The target is a protein translation elongation factor from Thermoplasmatales, a protein of the machinery that builds proteins on the ribosome; the chain shown may be only one domain of it. The binder is a minibinder of 84 residues. All structures here are computer models, and every verdict on binding is read from those models, not from an experiment.

Target sequence: MIKNVTVFTYDAADFLKVVAKKGTESDITLYHRKDGENVYTFLSPSRFPEKVSSLTDAMYPADIAVVNADMINRDFGEVVVAMDLMGISRGYFLVSSPA

Starting binder sequence: MIAGTFEGRSALLRLYFAKEGEREGEEAAERALAAMLRAIRLFEAGRPEEFFRELRRNRDAISPFLDLEIIEEFVRFLVERRRR

Modelled complex:
Amino acid sequence: MIKNVTVFTYDAADFLKVVAKKGTESDITLYHRKDGENVYTFLSPSRFPEKVSSLTDAMYPADIAVVNADMINRDFGEVVVAMDLMGISRGYFLVSSPA
Amino acid sequence: MIAGTFEGRSALLRLYFAKEGEREGEEAAERALAAMLRAIRLFEAGRPEEFFRELRRNRDAISPFLDLEIIEEFVRFLVERRRR
Repeated sequence: MIKNVTVFTYDAADFLKVVAKKGTESDITLYHRKDGENVYTFLSPSRFPEKVSSLTDAMYPADIAVVNADMINRDFGEVVVAMDLMGISRGYFLVSSPA
Repeated sequence: MIAGTFEGRSALLRLYFAKEGEREGEEAAERALAAMLRAIRLFEAGRPEEFFRELRRNRDAISPFLDLEIIEEFVRFLVERRRR
């Protein structure tokens, strides 16, 4: 049985390059990882904050999130509001580097 | 590197306002969080017009923390996708 997991990601490119294969890049950037029978699709909002539909499109199909918390700024704030509105209540946060 | 997990309703939102309260003042952040949560609950209850009204009513309290134009645009796109 193949199980598909769709993951919203924010500011996570460094992490995703290590754990997944980059795919299509447009208003959203796709990353793919096959791990046995599990298929992970990671969605990054490539044009946020300049194009808000980029955020909506990346978040709408997702079940969980991976969010970089290196910079807790206003854009991060809007992303976490969007997550609350969408009901994304669990996931992981990243710290890529102290510097 | 994954630094941890988050789980729970509004967990990251509360974290954001707690961090911003260090800069903007804890009382201001608490008021903004309360207003933002009230609006989100209206949206979850299927009352999007009341969501927008609550944001407008509390614009001065919330605007130091969030770009409300971005949030309103996000919700407009979300409403459009769901109506299909």

The site on the target combines an exposed strand edge, Tyr92 to Val95, with helices that carry oily residues such as Val52, Val81 and Leu85 beside charged ones such as Asp57, Glu78 and Asp84. The starting binder lays its short first strand along that edge through backbone hydrogen bonds. Its four helices cover the rest, with Tyr16 on helix 1 and Phe74 on helix 4 among the larger contacts. Each mutant below is built on the running best and compared with it.

The mutant p.Glu7Gln/p.Phe65Leu/p.Arg81Met shows essentially unchanged predicted binding, so the running best stays. On helix 4, Arg81 forms a salt bridge with target Asp57 and lies against target Tyr60. Met81 loses the charge pair but touches target Thr56 and Tyr60, which may compensate. In the loop after the strand, Gln7 still meets target Arg90, while residue 65 stays at the margin.

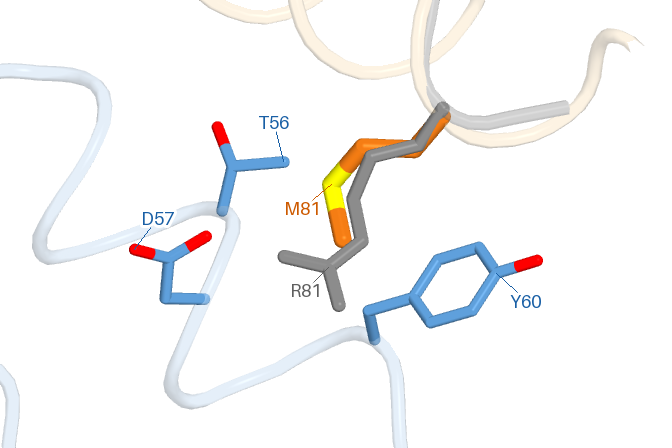
Close-up of p.Arg81Met with target Thr56, Asp57 and Tyr60; the old side chain is gray, the new one orange and the target blue. Dashes in these pictures mark polar contacts in a single prediction; the discussion ignores those that don't recur across predictions.

With p.Thr5Ile/p.Asp67Glu/p.Phe74His/p.Leu78Phe, predicted binding is much weaker, and none of the four mutations is kept. Phe74 fills an oily pocket between target Leu55, Met59, Ala82, Leu85 and Met86; His74 reaches only target Val52 and Leu55. A smaller, more polar ring probably suits that pocket less well. Phe78 also loses target Tyr60, and Glu67 trades a backbone hydrogen bond to target Glu78 for a salt bridge with target Arg74.

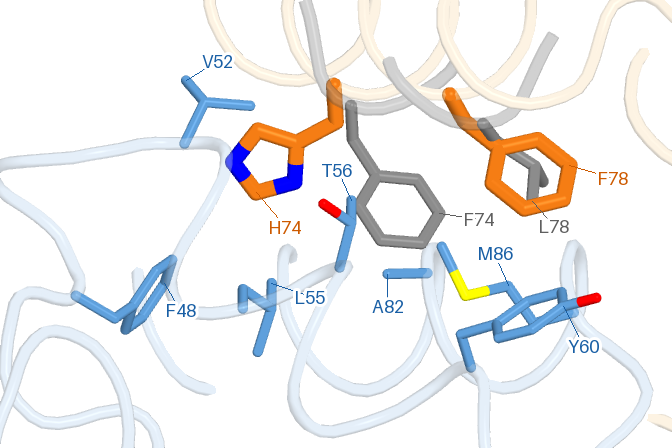
Close-up of p.Phe74His and p.Leu78Phe near target Val52, Leu55, Tyr60, Ala82 and Met86.

The mutant p.Phe6Gln/p.Tyr16His/p.Phe43Met/p.Leu66Thr is predicted to bind far more weakly, and the running best is retained. Phe6, in the loop after the strand, covers target Met83 and Tyr92 and shares a backbone hydrogen bond with target Gly91; Gln6 gives up nearly all of this. Its polar side chain is probably a poor replacement at an oily contact. His16 keeps most neighbors and hydrogen-bonds to the backbone of target Asn73, while Thr66 swaps oily contact for hydrogen bonds.

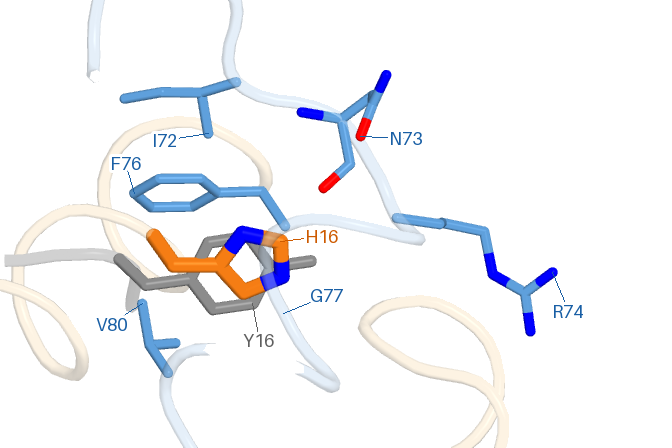
Close-up of p.Tyr16His with target Ile72, Asn73, Arg74, Phe76, Gly77 and Val80.

For p.Ala3Leu/p.Arg9Phe/p.Leu37Arg/p.Leu78Phe, the prediction is again much weaker binding, so all four are dropped. Phe9 makes new contacts with target Met83, Asp84, Ile88 and Ser89, where Arg9 had little. Placing an oily ring beside the acidic Asp84 may cost more than it returns. In the strand, Leu3 loses the backbone pairing with target Phe93, and Phe78 keeps its old neighbors here.

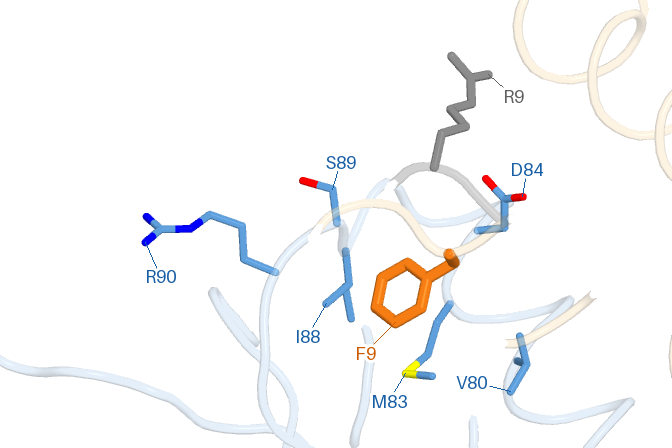
Close-up of p.Arg9Phe, the old binder laid onto the new pose, with target Val80, Met83, Asp84, Ile88, Ser89 and Arg90.

Next comes p.Thr5Ile/p.Phe6Leu/p.Leu66Asn/p.Phe74Trp, whose predicted binding is far weaker; the running best does not change. Trp74 touches target Val52 and Val81 but loses Leu55, Met59, Leu85 and Met86, perhaps because its larger ring system does not fit where Phe74 did. Leu6 keeps the bond to target Gly91 but not the contacts with target Met83 and Arg90. Asn66 replaces oily contact with hydrogen bonds.

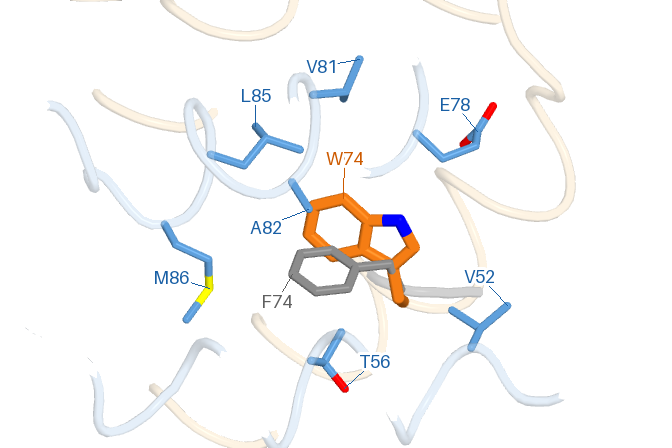
Close-up of p.Phe74Trp with target Val52, Thr56, Glu78, Val81, Ala82, Leu85 and Met86.

The mutant p.Arg41Thr/p.Ile70Leu/p.Arg82Ile is predicted to bind much more weakly, and its mutations are not carried forward. The contacts give no clear explanation. On helix 4, Leu70 touches the same target residues as Ile70: Phe48, Val52 and Glu78. Residue 41 does not touch the target either way, and Arg82 has only marginal contact to lose. Nearby, Leu78 and Arg81 both come away from target Tyr60.

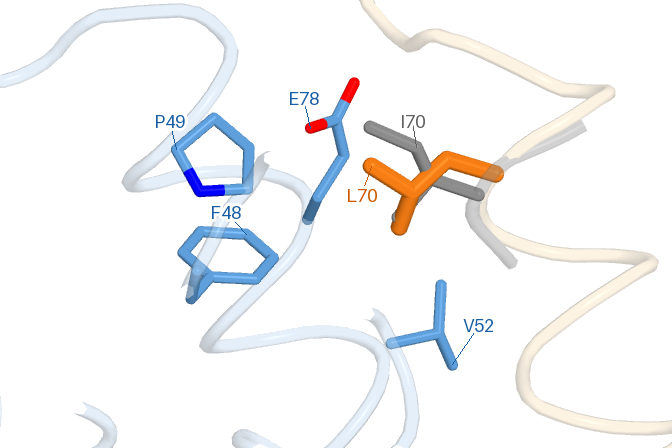
Close-up of p.Ile70Leu with target Phe48, Pro49, Val52 and Glu78.

Predicted binding is stronger for p.Gly4Gln/p.Leu12Gly/p.Tyr16Phe/p.Phe77Gln, and all four mutations enter the running best. Gln4 keeps its strand pairing with target Phe93 and adds contact with target Val95. Gln77, on helix 4, still covers target Val52, Ser53 and Thr56 and now hydrogen-bonds to Thr56, a plausible benefit of a polar side chain there. Phe16 keeps target Ile72, Phe76 and Gly77 without the hydroxyl, while Gly12 gives up most of the contact Leu12 made with target Val80 and Met83. The four effects cannot be separated.

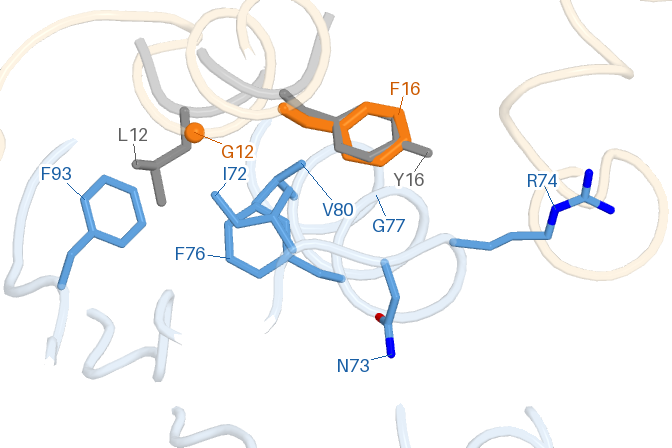
Close-up of p.Tyr16Phe and p.Leu12Gly with target Ile72, Asn73, Phe76, Gly77, Val80 and Phe93.

Against this new reference, p.Phe65Val/p.Asp67Pro/p.Glu73Met/p.Arg81Lys has far weaker predicted binding and is set aside. Lys81 preserves the salt bridge with target Asp57. Pro67, in the loop before helix 4, loses the backbone hydrogen bond that Asp67 makes to target Glu78, which may contribute to the drop. Met73 still touches target Val52, but neighboring Leu66 loses target Glu78 and Val81.

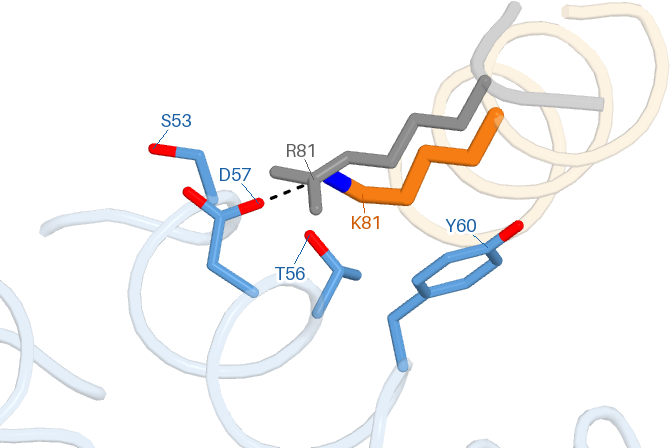
Close-up of p.Arg81Lys with target Ser53, Thr56, Asp57 and Tyr60.

The mutant p.Gln4Ile/p.Phe16Ile/p.Ile40Thr/p.Ile71Lys is also predicted to bind much more weakly, leaving the running best as it is. Ile71, on helix 4, rests against target Glu78 and Val81; Lys71 touches neither, and a charged chain is probably a poor match for the oily side of that spot. Ile16 loses target Ile72 and Gly77, Thr40 loses target Asp84, and Ile4 keeps its strand pairing but not target Val95.

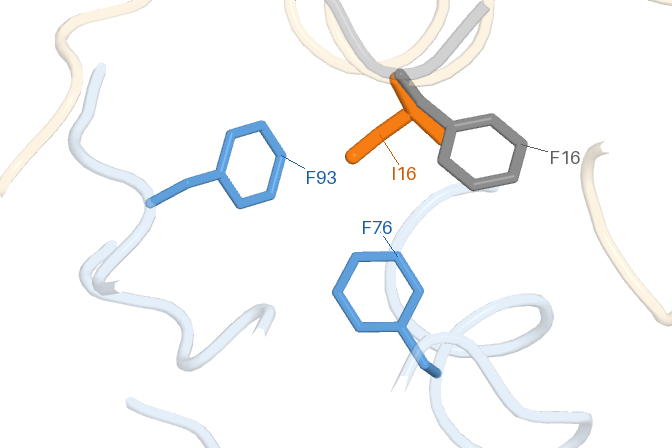
Close-up of p.Phe16Ile, the old binder laid onto the new pose, with target Phe76 and Phe93.

In p.Lys19Glu/p.Ala34Ser/p.Arg81Lys, predicted binding is about level with the running best, which is kept. Lys81 holds the same target residues as Arg81, Thr56, Asp57 and Tyr60, salt bridge included; the conserved positive charge likely explains why little changes. On helix 1, Glu19 still lies on target Ile72, and residue 34 faces away from the target.

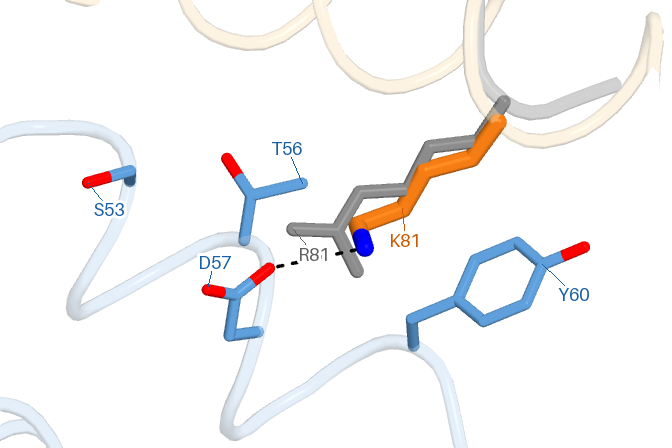
Close-up of p.Arg81Lys with target Ser53, Thr56, Asp57 and Tyr60.

With p.Ile2Val/p.Phe74Tyr/p.Arg82Lys, the predicted binding is much weaker, and the three mutations are discarded. Tyr74 keeps most of Phe74's surroundings but loses target Met59; its added hydroxyl may be unwelcome in so oily a pocket. In the strand, Val2 keeps the backbone pairing with target Val95 but, being shorter, no longer reaches target Ser97 and Pro98.

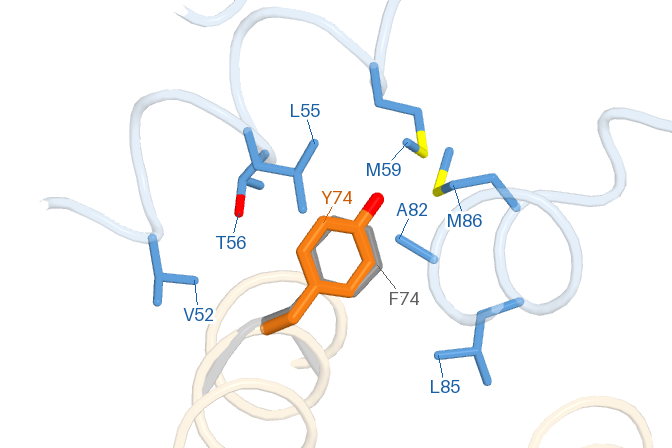
Close-up of p.Phe74Tyr with target Val52, Leu55, Thr56, Met59, Ala82, Leu85 and Met86.

The mutant p.Gln4Met/p.Ile40Met/p.Ser63Tyr/p.Phe74Lys is predicted to bind far more weakly, so the running best stands. Lys74 touches only target Val52, leaving the rest of the pocket; its charge is probably ill suited to oily surroundings. Met4 and Met40 keep the contacts of the residues they replace, and Arg9 even gains a salt bridge with target Asp84.

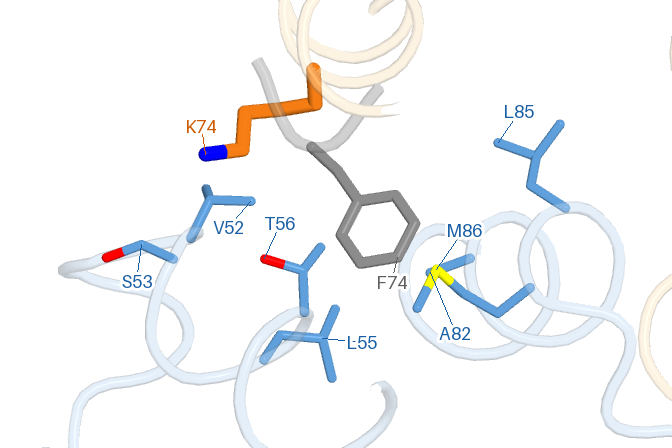
Close-up of p.Phe74Lys with target Val52, Ser53, Leu55, Thr56, Ala82, Leu85 and Met86.

Stronger predicted binding comes with p.Met1Ser/p.Thr5Pro/p.Arg31Ala, and all three mutations join the running best. The contacts explain little of it. Ser1, at the chain start, gives up most of what Met1 made with target Leu94 and Val95. Pro5 still covers target Tyr92, and residue 31 is away from the target before and after. Glu44 no longer sits near target Asp84, so easing that repulsion might help.

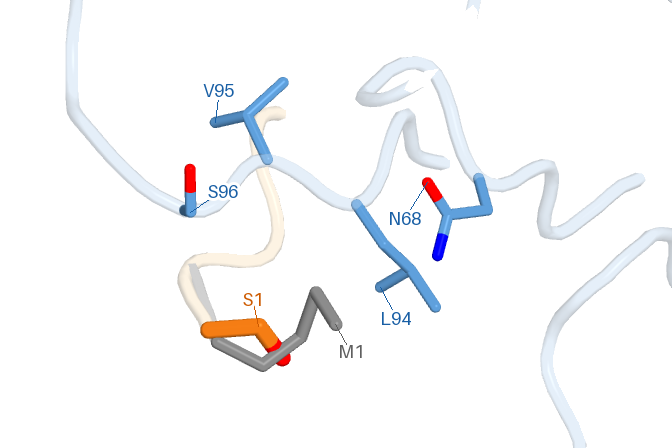
Close-up of p.Met1Ser with target Asn68, Leu94, Val95 and Ser96.

For p.Phe6Tyr/p.Leu37Met/p.Ile40Ser/p.Phe43Leu, there is no real change in predicted binding, and the running best is left alone. Tyr6 keeps every contact of Phe6, including the backbone pairing with target Gly91, presumably because it is also aromatic and of similar size. On helix 2, Ser40 exchanges oily contact for a hydrogen bond to target Asp84, and Leu43 remains against target Leu85.

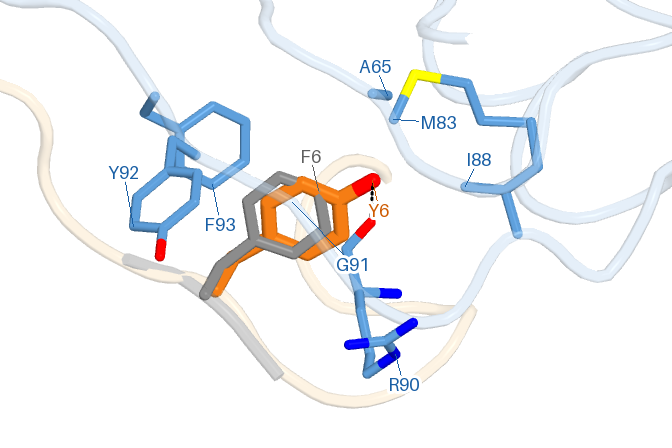
Close-up of p.Phe6Tyr with target Ala65, Met83, Ile88, Arg90, Gly91, Tyr92 and Phe93.

The mutant p.Ser1Ile/p.Glu7Asp/p.Pro64Asp is predicted to bind more weakly, and its mutations are dropped. Contacts do not account for this: Ile1 gains target Phe15 and Leu94, Asp7 still meets target Arg90, and Asp64 keeps the backbone hydrogen bond to target Arg74. More contact at the chain start does not bring a better prediction here.

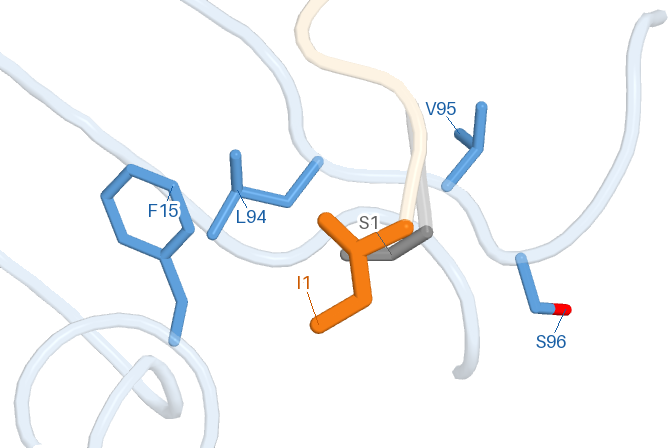
Close-up of p.Ser1Ile with target Phe15, Leu94, Val95 and Ser96.

In p.Ser1His/p.Phe6Tyr/p.Leu66Pro/p.Ile70Val, predicted binding falls sharply, and the running best remains. Pro66 makes only marginal contact where Leu66 covers target Gly77, Glu78 and Val81. Val70 loses target Phe48 and Val52, probably because it is smaller than Ile. His1 gains a hydrogen bond to target Asp70, and Tyr6 loses target Tyr92 but keeps its other contacts.

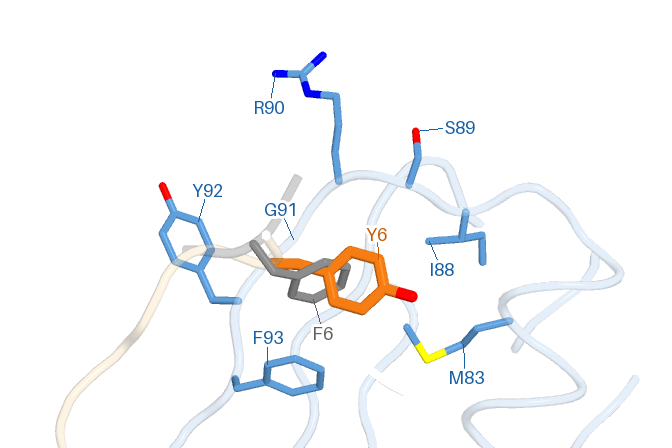
Close-up of p.Phe6Tyr with target Met83, Ile88, Ser89, Arg90, Gly91, Tyr92 and Phe93.

Much weaker binding is predicted for p.Phe16Ile/p.Glu73Tyr/p.Phe74Leu, so nothing is carried forward. Leu74 keeps target Ala82 and meets Val52 but leaves Leu55, Thr56, Met59, Leu85 and Met86; a smaller side chain without a ring likely fills the pocket poorly. Ile16 loses target Gly77, and Tyr73 stays on target Val52.

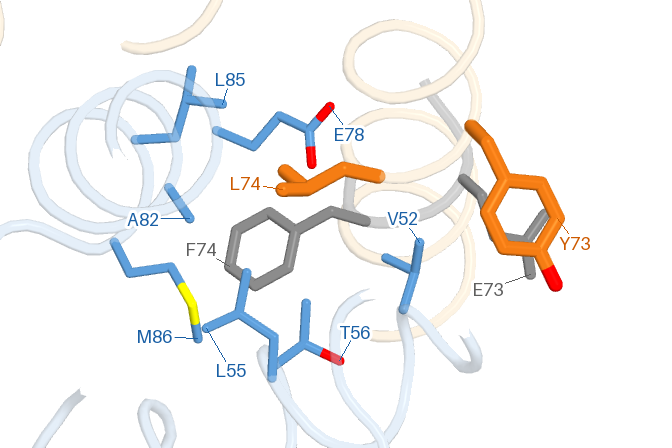
Close-up of p.Phe74Leu and p.Glu73Tyr with target Val52, Leu55, Thr56, Glu78, Ala82, Leu85 and Met86.

The mutant p.Phe6Met/p.Glu7Asp/p.Phe16Met/p.Glu73Phe is predicted to bind more weakly, though not drastically, and the running best is unchanged. Met6 reaches target Ala65 and Val67 but loses Ser89 and Arg90; a flexible chain may be a poorer choice than an aromatic ring. Asp7 loses target Arg90, and Gly8 its backbone pairing with target Ser89. Met16 and Phe73 keep the earlier contacts.

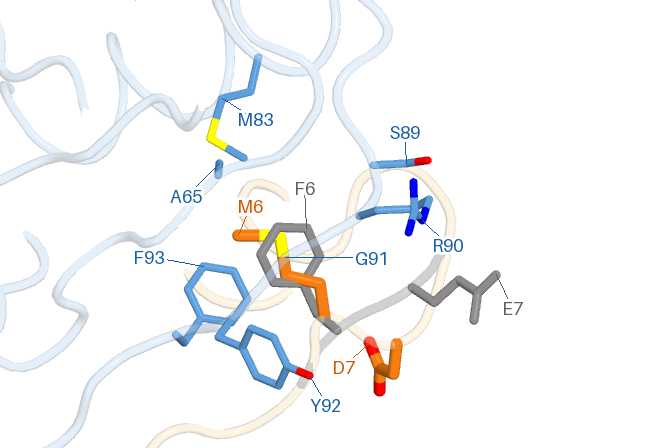
Close-up of p.Phe6Met and p.Glu7Asp with target Ala65, Met83, Ser89, Arg90, Gly91, Tyr92 and Phe93.

With p.Gly12Glu/p.Phe16Arg/p.Glu73Phe, predicted binding is far weaker, and the three mutations are rejected. Glu12 gains target Val80, Met83 and Phe93 but brings a negative charge close to target Asp84, a likely penalty. Arg16 hydrogen-bonds to the backbone of target Ile72 and also touches target Arg74, which carries the same charge. Phe73 again stays on target Val52.

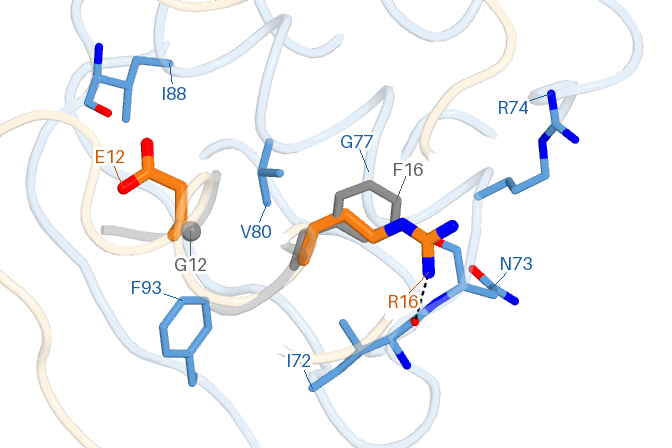
Close-up of p.Phe16Arg and p.Gly12Glu with target Ile72, Asn73, Arg74, Gly77, Val80, Ile88 and Phe93.

The overall best is therefore the running best that includes p.Met1Ser/p.Gly4Gln/p.Thr5Pro/p.Leu12Gly/p.Tyr16Phe/p.Arg31Ala/p.Phe77Gln. It is predicted to bind much more tightly than the starting design.

Final binder sequence: SIAQPFEGRSAGLRLFFAKEGEREGEEAAEAALAAMLRAIRLFEAGRPEEFFRELRRNRDAISPFLDLEIIEEFVRQLVERRRR

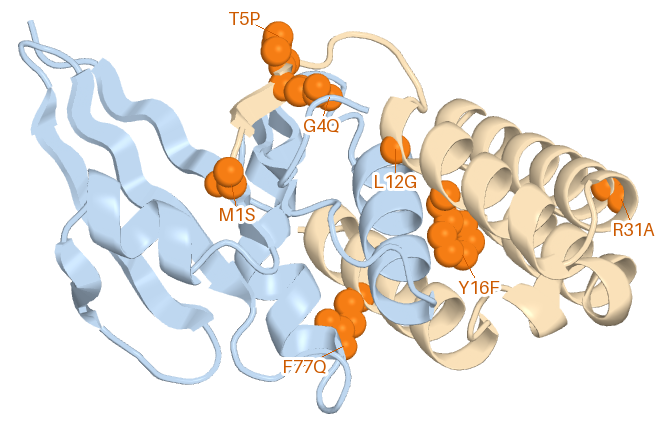
The whole final complex, with the target pale blue, the binder pale orange and the side chains that differ from the start shown as orange spheres.

What this target wants, as far as the predictions show, is an oily, well-shaped helix 4 beside a neatly paired strand. Position 74 is the clearest case: the models favor Phe in the pocket around target Leu55, Ala82, Leu85 and Met86, and every mutant with His, Trp, Tyr, Lys or Leu there fares much worse, although other mutations always came along. Position 16 favors Phe against target Ile72 and Phe76; His, Ile, Met and Arg appear only in weaker mutants. Position 6 favors an aromatic residue, with Tyr tolerated in one mutant and not in another that carried further mutations.

Leu66, Asp67, Ile70, Ile71 and Leu78 are best left alone, since each replacement tried came with much weaker predicted binding, though never in isolation. Position 81 is more forgiving: Lys keeps the salt bridge with target Asp57, and even Met is tolerated in one mutant. Gln suits position 77, where it can hydrogen-bond to target Thr56. Along the strand, the predictions favor keeping the backbone pairing with target Phe93 and Val95, with Gln at position 4 and Pro at position 5. At the chain start, Ser does better than Ile or His.

The things to avoid are polar or charged side chains in the pocket of Phe74, negative charge near target Asp84, and adding oily bulk merely to gain contact. Several mutants kept or gained contacts and still scored poorly in the models, so a contact is a clue, not proof. Because most mutations were tested together, these lessons are best treated as hypotheses to test one at a time.